# Reading a Nanobody Interface on Peptide Deformylase, Edit by Edit

A tryptophan is the most distinctive feature of this site. It lies in a strand of the target, between a small alanine and a polar glutamine, with a lysine and a proline a few residues earlier. A binder here must cover greasy surface, answer positive charge and pair with exposed backbone, all within a small area.

The target is peptide deformylase from Branchiostoma, an enzyme family that removes the formyl group from the first methionine of new proteins. The chain shown may be only one domain.

Target sequence: MASTMIRTSASLRTLNLTRVFCTTACARAPTMWSITKNQASVTFTWLFGKLGRFSVMRRPSKPPHDFVVPVGNPILRGQALAVDNRNIKSKETQEVLDQLVKVMRKKGAVGLSAPQVGVGLQIIAVECTRKQLDLVPQEIRKIREMQEFPLKIFINPKLKVTDYSTVVFPEGCESLPGYQANVPRYYGVTITGLDREGKPVAWQVTGWPARILQHEVEHLRGDLYIDIMDSRTFIDSSWERKNF

The binder is a nanobody, a single antibody domain that makes contact mainly through three loops, CDR1 to CDR3. Residues are numbered sequentially along each chain.

Starting nanobody sequence: DVQLVESGGGSVQAGGSLRLSCAASGKTSKILMFGWFRQAPGKEREGVAAGFSDVDLEYYADSVKGRFTVSLDNAENTVYLQMNSLKPEDTALYYCAAFKVPGYITFDNPNSVYWGQGTQVTVSS

The predicted pose of the binder on its target:
Amino acid sequence: MASTMIRTSASLRTLNLTRVFCTTACARAPTMWSITKNQASVTFTWLFGKLGRFSVMRRPSKPPHDFVVPVGNPILRGQALAVDNRNIKSKETQEVLDQLVKVMRKKGAVGLSAPQVGVGLQIIAVECTRKQLDLVPQEIRKIREMQEFPLKIFINPKLKVTDYSTVVFPEGCESLPGYQANVPRYYGVTITGLDREGKPVAWQVTGWPARILQHEVEHLRGDLYIDIMDSRTFIDSSWERKNF
Amino acid sequence: DVQLVESGGGSVQAGGSLRLSCAASGKTSKILMFGWFRQAPGKEREGVAAGFSDVDLEYYADSVKGRFTVSLDNAENTVYLQMNSLKPEDTALYYCAAFKVPGYITFDNPNSVYWGQGTQVTVSS
Repeated sequence: MASTMIRTSASLRTLNLTRVFCTTACARAPTMWSITKNQASVTFTWLFGKLGRFSVMRRPSKPPHDFVVPVGNPILRGQALAVDNRNIKSKETQEVLDQLVKVMRKKGAVGLSAPQVGVGLQIIAVECTRKQLDLVPQEIRKIREMQEFPLKIFINPKLKVTDYSTVVFPEGCESLPGYQANVPRYYGVTITGLDREGKPVAWQVTGWPARILQHEVEHLRGDLYIDIMDSRTFIDSSWERKNF
Repeated sequence: DVQLVESGGGSVQAGGSLRLSCAASGKTSKILMFGWFRQAPGKEREGVAAGFSDVDLEYYADSVKGRFTVSLDNAENTVYLQMNSLKPEDTALYYCAAFKVPGYITFDNPNSVYWGQGTQVTVSS
């Protein structure tokens, strides 16, 4: 009786007539430069990584984590709890906010949600810097309506669709690194919530910022882009490097 | 575009209550957020309370939390501020504000804001 959800989401994978590169989704796409950098730093990681891994093994990392929780961790499928307005300015909440922003920036991501740092609270951060935009060819930026915007925090966000026109562009997620797929999103949304000072904020946007907000708010409901992606376009952006 | 008319101000003894009303008229469909501000003599205008037109989310300044309640009647385009346990420091001219789209709206950035003329609240000790 309650089994239709499990079977209807099975994807019919059509291998890929059109490769879709996620140049600016939630994270920067991996590049040849990134692979070389990772290989060059393995030796240094060996010296300090053993100390770090030893510390993790003895005392598990406490949220808010300094890393992004990967897909498969149950927290990404949970319903995030609202932040009590009285606690927004508390030291504990402000530490979550600081860590969320720090991790988002370390990953070069344009958005991150509190569940992705192990905290089951309704908090998202979004930011798109000029440096991030400069990594994307100008024609792609224009087509996807990518724009710079300063850091924005939304606590207890509510998202309302204002333009139901559907646009399809590639997305990635820091919780599923290296992968991307085409994802349909509504063109226009309004988001409301509280800022980090507990004051009301609202933002009405279309295009690229609207896509980012829909992606991050989904994390607060336990939804992932892989739930609605065109599964035939799902690809590991680094597959060619791995198959050498 | 949008006109805001406050009412319900007056004089009251400390510990008393008042209920302010703010009726909005005109092009109200573009109003996303409503707020109450106050300005005491010789002081800067400060935010008191706010609510959103289409979500059940409320903001209160620390000085009024637990004593004031904001509410919105979307059908009447009317914002209310119920003020309980009033103190002499609550004495001020109270303004209703309406914040329109588009753009990024914060309580500290008054761009895209419609103001009422204000209603006086006086709390005697």

Every structure and outcome below is a model's opinion of the interface, not a laboratory measurement. Whether any of these designs really binds is unknown.

In the starting model, the nanobody's CDR3 ran along the target strand containing Trp203. Binder Tyr104 packed on Trp203, Val201, Lys152 and Phe154, while the backbones of binder Gly103 and Ile105 hydrogen-bonded with those of target Gln204 and Ala202. Binder Asp108 formed a salt bridge with target Lys199. CDR1 and CDR2 covered Pro200 and the neighboring strand around Thr192 to Leu194.

Each round applied one or more edits to the template, the best design so far. An edited design became the new template only if it was predicted to be better.

## Round 1: Ala50Trp/Asp54Glu/Ile105Tyr

Two edits fell in CDR2 and one in CDR3. Ala50 made only light contact with target Pro200, and Asp54 formed a salt bridge with target Lys160. Ile105 packed on target Ala202 and held a backbone hydrogen bond there.

The combination was a poorer predicted binder, so the starting design remained the template. The model could not place any of the three new side chains reliably. All three are larger than the residues they replaced, so crowding may have contributed, but the round cannot say which edit did the harm.

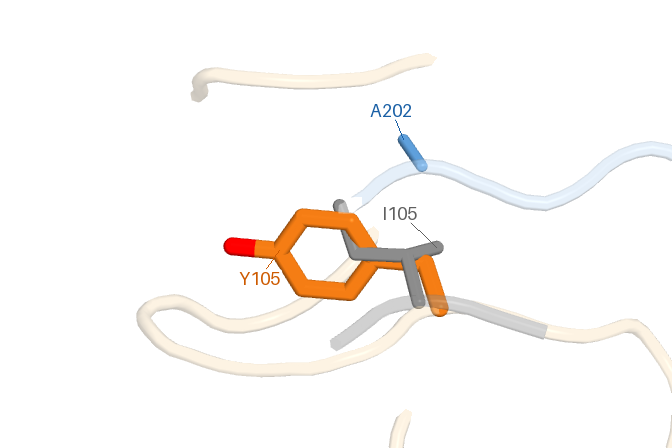
Close-up of Ile105Tyr near target Ala202, with the old side chain in gray, the new one in orange and the target in blue. In every panel, a dashed line is a polar contact in that particular model; the text follows the consensus of the predictions, so the two can differ.

## Round 2: Phe52Asn/Gly103His/Phe107Tyr

In CDR2, Phe52 packed on target Thr192, Pro200 and Val201. In CDR3, Gly103 supplied the backbone hydrogen bond with Gln204, and Phe107 packed on Lys199 and Pro200.

Predicted affinity decreased, and the template stayed as it was. None of the new residues settled into a dependable position. Polar asparagine probably suited Pro200 and Val201 less well than phenylalanine had, though its effect cannot be separated from that of the other two edits.

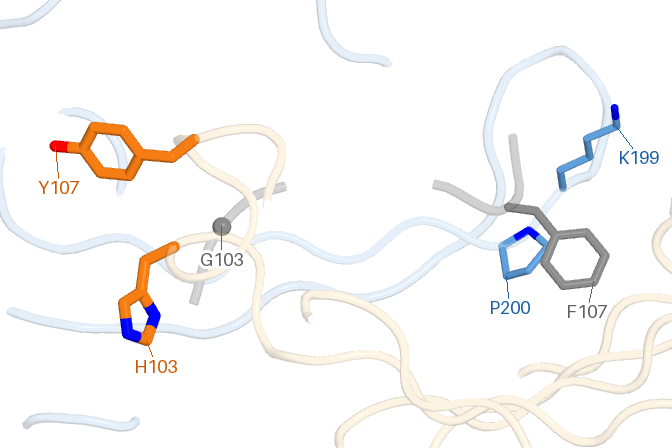
Close-up of Phe107Tyr and Gly103His, laid onto the earlier design's pose, with target Lys199 and Pro200.

## Round 3: Phe107Tyr

This round tested one of those edits alone. Phe107, in CDR3, lay against target Lys199 and Pro200, and tyrosine keeps the aromatic ring while adding a hydroxyl group.

The edit was computed to be unfavorable, and the template did not change. The model gave no trustworthy placement for Tyr107. Since the hydroxyl is the only difference, its added size or polarity presumably fitted poorly here.

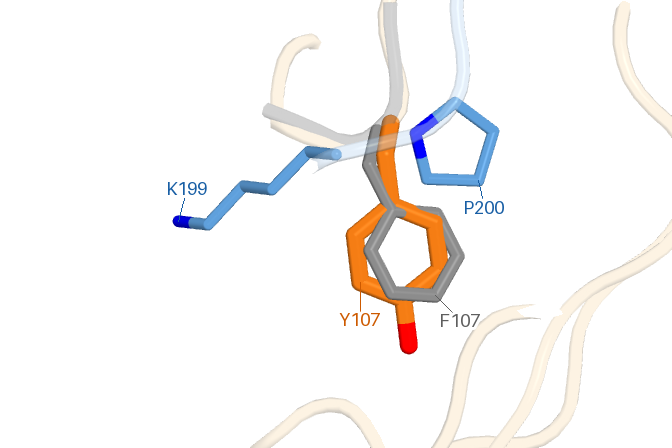
Close-up of Phe107Tyr with target Lys199 and Pro200.

## Round 4: Ala50Asp

Ala50, in CDR2, was again the position edited, this time by itself. The small alanine only grazed target Pro200, and aspartate brought a negative charge.

The edit was expected to reduce affinity, so the template was kept. Asp50 had no well-defined position in the model. A likely reason is that a charged group gains little beside a nonpolar proline.

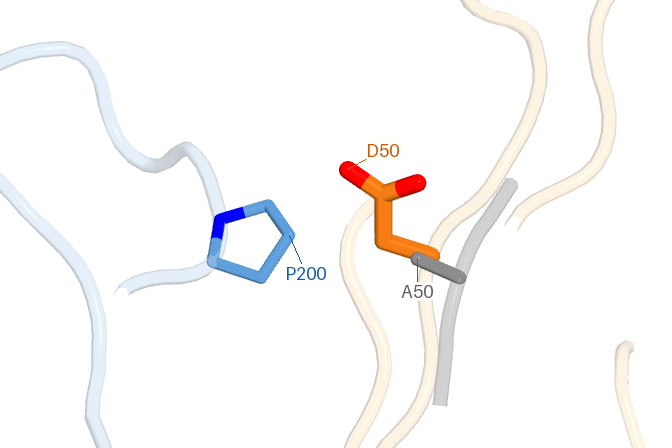
Close-up of Ala50Asp, laid onto the earlier design's pose, with target Pro200.

## Round 5: Thr106Ser

Thr106, in CDR3, packed on target Val201. Serine keeps the hydroxyl but loses a methyl group.

Predicted affinity increased greatly, and Ser106 entered the template. Yet the new side chain made only faint contact with target Asp195, Pro200 and Val201. The contacts do not explain so large a gain: on paper, the edit gave up packing.

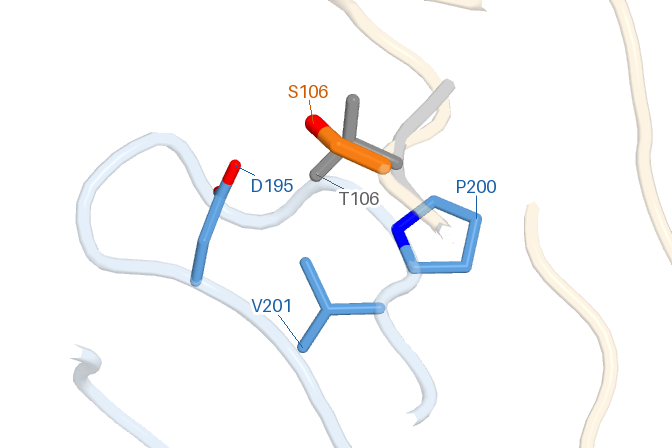
Close-up of Thr106Ser with target Asp195, Pro200 and Val201.

## Round 6: Phe99Tyr/Ile105Val/Phe107Tyr/Asp108Ser

All four edits were in CDR3. Phe99 had no lasting contact with the target. Ile105 packed on Ala202 and shared a backbone hydrogen bond with it. Phe107 covered Lys199 and Pro200, and its backbone now hydrogen-bonded with that of Pro200. Asp108 kept its salt bridge with target Lys199, although target Asp195, of like charge, was close by.

The group was a much poorer predicted binder, and the template was retained. None of the four replacements could be positioned with confidence. Serine carries no charge to answer Lys199, which may account for part of the loss, but the four effects cannot be separated.

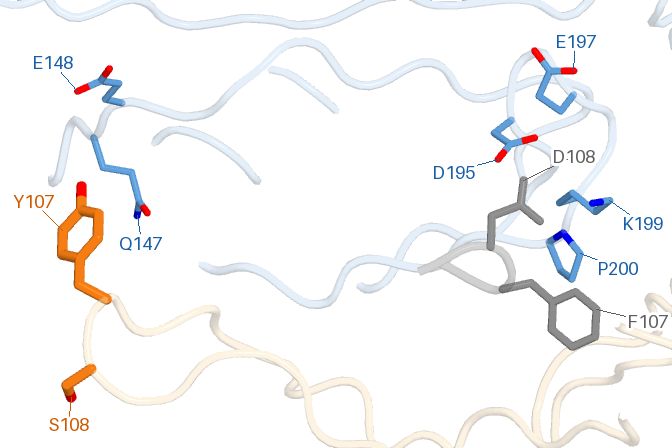
Close-up of Phe107Tyr and Asp108Ser, laid onto the earlier design's pose, with target Gln147, Glu148, Asp195, Glu197, Lys199 and Pro200.

## Round 7: Leu57Pro

Leu57, in CDR2, packed on target Gly193. The edit replaced it with proline, which is also nonpolar but more compact.

Predicted binding was sharply reduced, leaving the template unchanged. The model did not settle on a position for Pro57. The smaller side chain probably covered this patch less well.

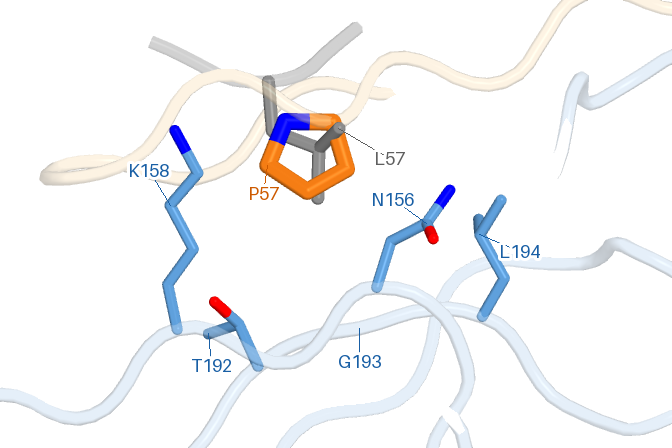
Close-up of Leu57Pro with target Asn156, Lys158, Thr192, Gly193 and Leu194.

## Round 8: Val55Asn/Glu58Lys/Val101Leu

In CDR2, Val55 lightly touched target Thr192, and Glu58 had no stable contact. In CDR3, Val101 packed on target Gln204.

Together the edits were a better predicted binder, and all three joined the template. Asn55 packed on Lys158 and hydrogen-bonded to Thr192, Lys58 came just within reach of Asn85, and Leu101 stayed on Gln204. Nearby, binder Leu32 shifted from Thr190 and Ala202 to Thr192. The new hydrogen bond, which valine's side chain could not have made, is a plausible contributor, but no edit was tested alone.

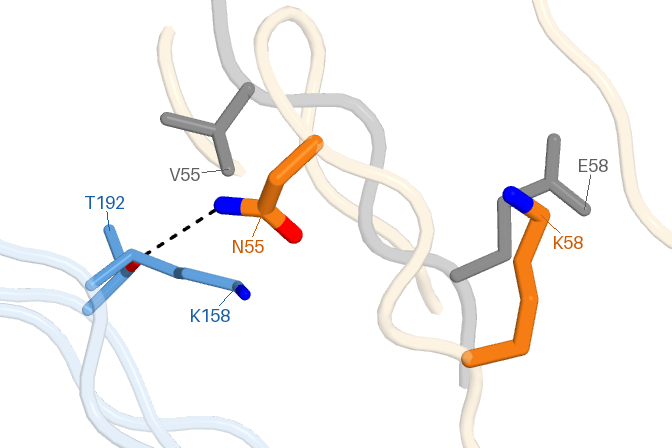
Close-up of Val55Asn and Glu58Lys with target Lys158 and Thr192.

## Round 9: Met33Ile

Met33, in CDR1, packed on target Pro200. Isoleucine is also nonpolar, but branched and more compact.

Predicted binding was essentially unchanged, so methionine stayed in the template. Ile33 reached Val201 as well as Pro200, while neighboring Phe52 lost Val201 and picked up Gly193. The gain and the loss may simply have balanced.

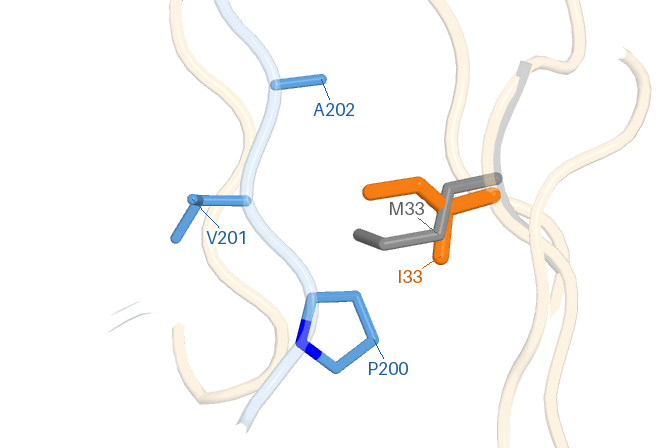
Close-up of Met33Ile with target Pro200, Val201 and Ala202.

## Round 10: Tyr59Gln

Tyr59, in CDR2, laid its aromatic ring against target Lys199 and Pro200. Glutamine is polar and has no ring.

The edit was computed to be highly unfavorable, and the template held. Gln59 found no dependable position. Losing the broad aromatic surface is the likeliest reason.

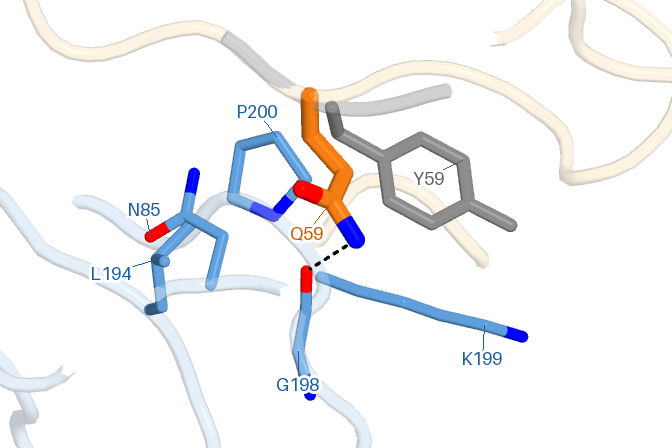
Close-up of Tyr59Gln with target Asn85, Leu194, Gly198, Lys199 and Pro200.

## Round 11: Gly103Ser

Gly103, in CDR3, touched the target through its backbone, hydrogen-bonding with the backbone of Gln204. Serine adds a small side chain.

Predicted affinity dropped steeply, and glycine remained in the template. Ser103 only brushed Ala202, Trp203 and Gln204, and the backbone hydrogen bond was gone. Leu32 regained Ala202 and Asp54 packed on Lys160, but neither offset the loss. Even a small side chain may be too much bulk here.

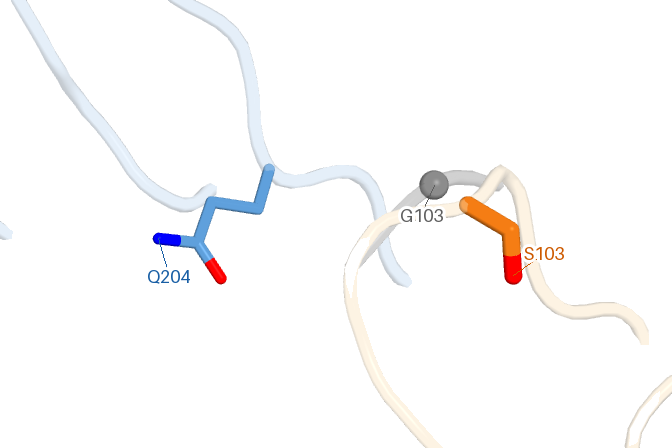
Close-up of Gly103Ser with target Gln204.

## Round 12: Leu32Ile

Leu32, in CDR1, packed on target Thr192. Isoleucine has the same number of atoms but branches closer to the backbone.

The edit was expected to enhance affinity, and Ile32 was carried forward. It kept Thr192 and added Ala202. That extra nonpolar contact probably helped.

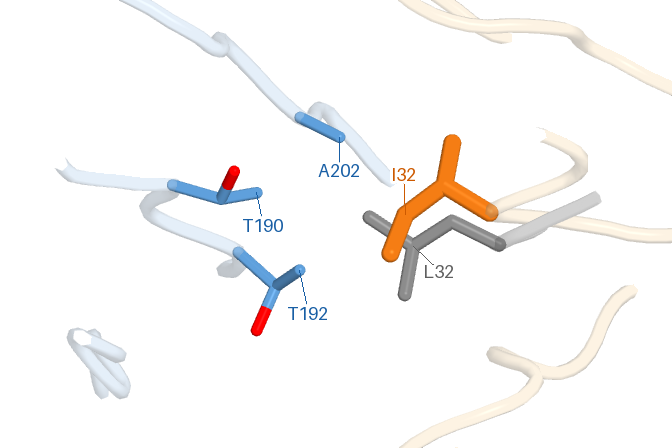
Close-up of Leu32Ile with target Thr190, Thr192 and Ala202.

## Round 13: Met33Ile/Phe52Leu/Ile105Val/Val113Ala

Met33 packed on target Pro200, and Phe52 on Thr192, Pro200 and Val201. Ile105 combined packing on Ala202 with its backbone hydrogen bond. Val113, also in CDR3, had no lasting target contact.

Predicted affinity increased, and all four edits entered the template. Ile33 packed on Pro200 and Val201, Leu52 kept Thr192 and Pro200 but lost Val201, and Val105 preserved both of its predecessor's interactions. Ala113 still touched nothing. Elsewhere, Ala50 now packed on Pro200 and the backbone of Asp54 hydrogen-bonded to Lys158, while Asn55 no longer packed on that lysine. The smaller side chains may have let the loops sit closer, but the credit belongs to the group: Met33Ile alone had made no difference in an earlier template.

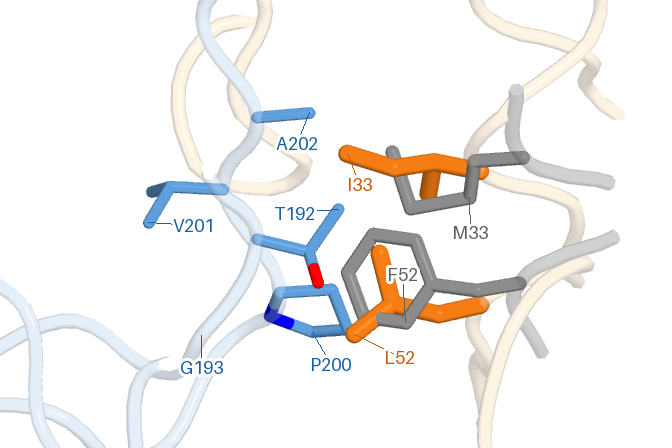
Close-up of Phe52Leu and Met33Ile with target Thr192, Gly193, Pro200, Val201 and Ala202.

## Round 14: Lys100Val

Lys100, in CDR3, had no stable contact with the target. Valine removed its positive charge and much of its length.

Predicted binding was unchanged, and lysine stayed in the template. Val100 made no lasting contact either, which fits a position that contributes little directly.

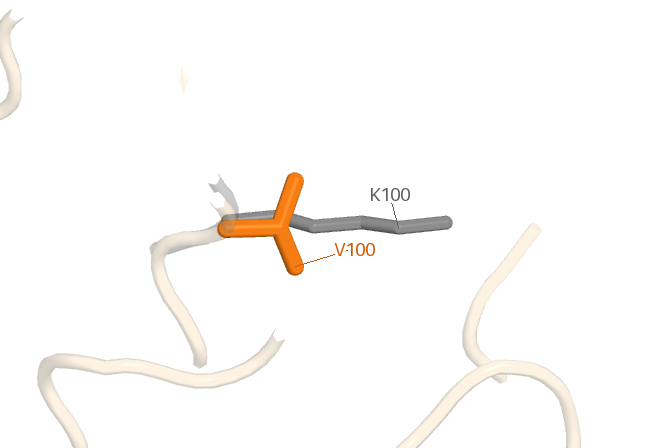
Close-up of Lys100Val, with no target residue close enough to be drawn.

## The final design

The best design was the template from round 13, a far better predicted binder than the starting nanobody. It carried Leu32Ile, Met33Ile, Phe52Leu, Val55Asn, Glu58Lys, Val101Leu, Ile105Val, Thr106Ser and Val113Ala.

Final nanobody sequence: DVQLVESGGGSVQAGGSLRLSCAASGKTSKIIIFGWFRQAPGKEREGVAAGLSDNDLKYYADSVKGRFTVSLDNAENTVYLQMNSLKPEDTALYYCAAFKLPGYVSFDNPNSAYWGQGTQVTVSS

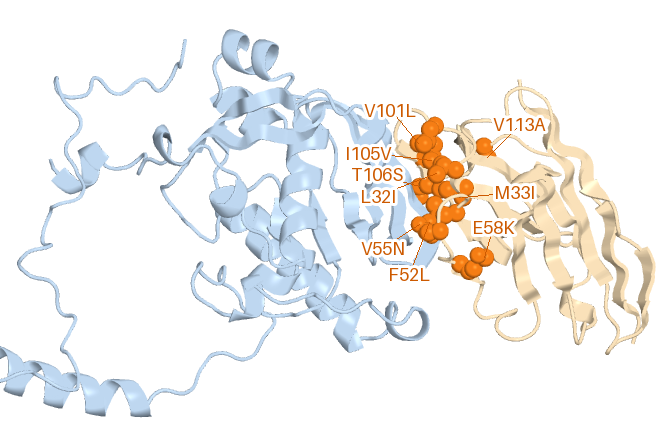
The whole final complex, with the target in pale blue, the binder in pale orange and the side chains that differ from the start as orange spheres.

## What this target wants from a binder

The predictions favor a CDR3 that pairs with the target strand from Pro200 to Gln204. Position 103 favored glycine: serine alone cost much, and histidine appeared in a losing group. Position 105 accepted isoleucine or valine beside Ala202, while tyrosine appeared only in a losing group. Tyr104, never edited, covered Trp203.

Around Lys199 and Pro200, the predictions favor aromatic rings at 59 and 107, with phenylalanine preferred over tyrosine at 107. An acid at 108 suits Lys199, although its removal was tested only alongside other edits. Serine at 106 was strongly favored for reasons the contacts leave open.

In CDR1 and CDR2, compact nonpolar side chains suited positions 32, 33 and 52, though the evidence for 33 and 52 rests on a combined round. Leucine at 57 was clearly preferred to proline. Position 50 favored small, uncharged alanine, and asparagine at 55 offered a hydrogen bond to Thr192.

What the predictions advise against is bulk at 103, charge at 50, and the loss of the aromatic ring at 59.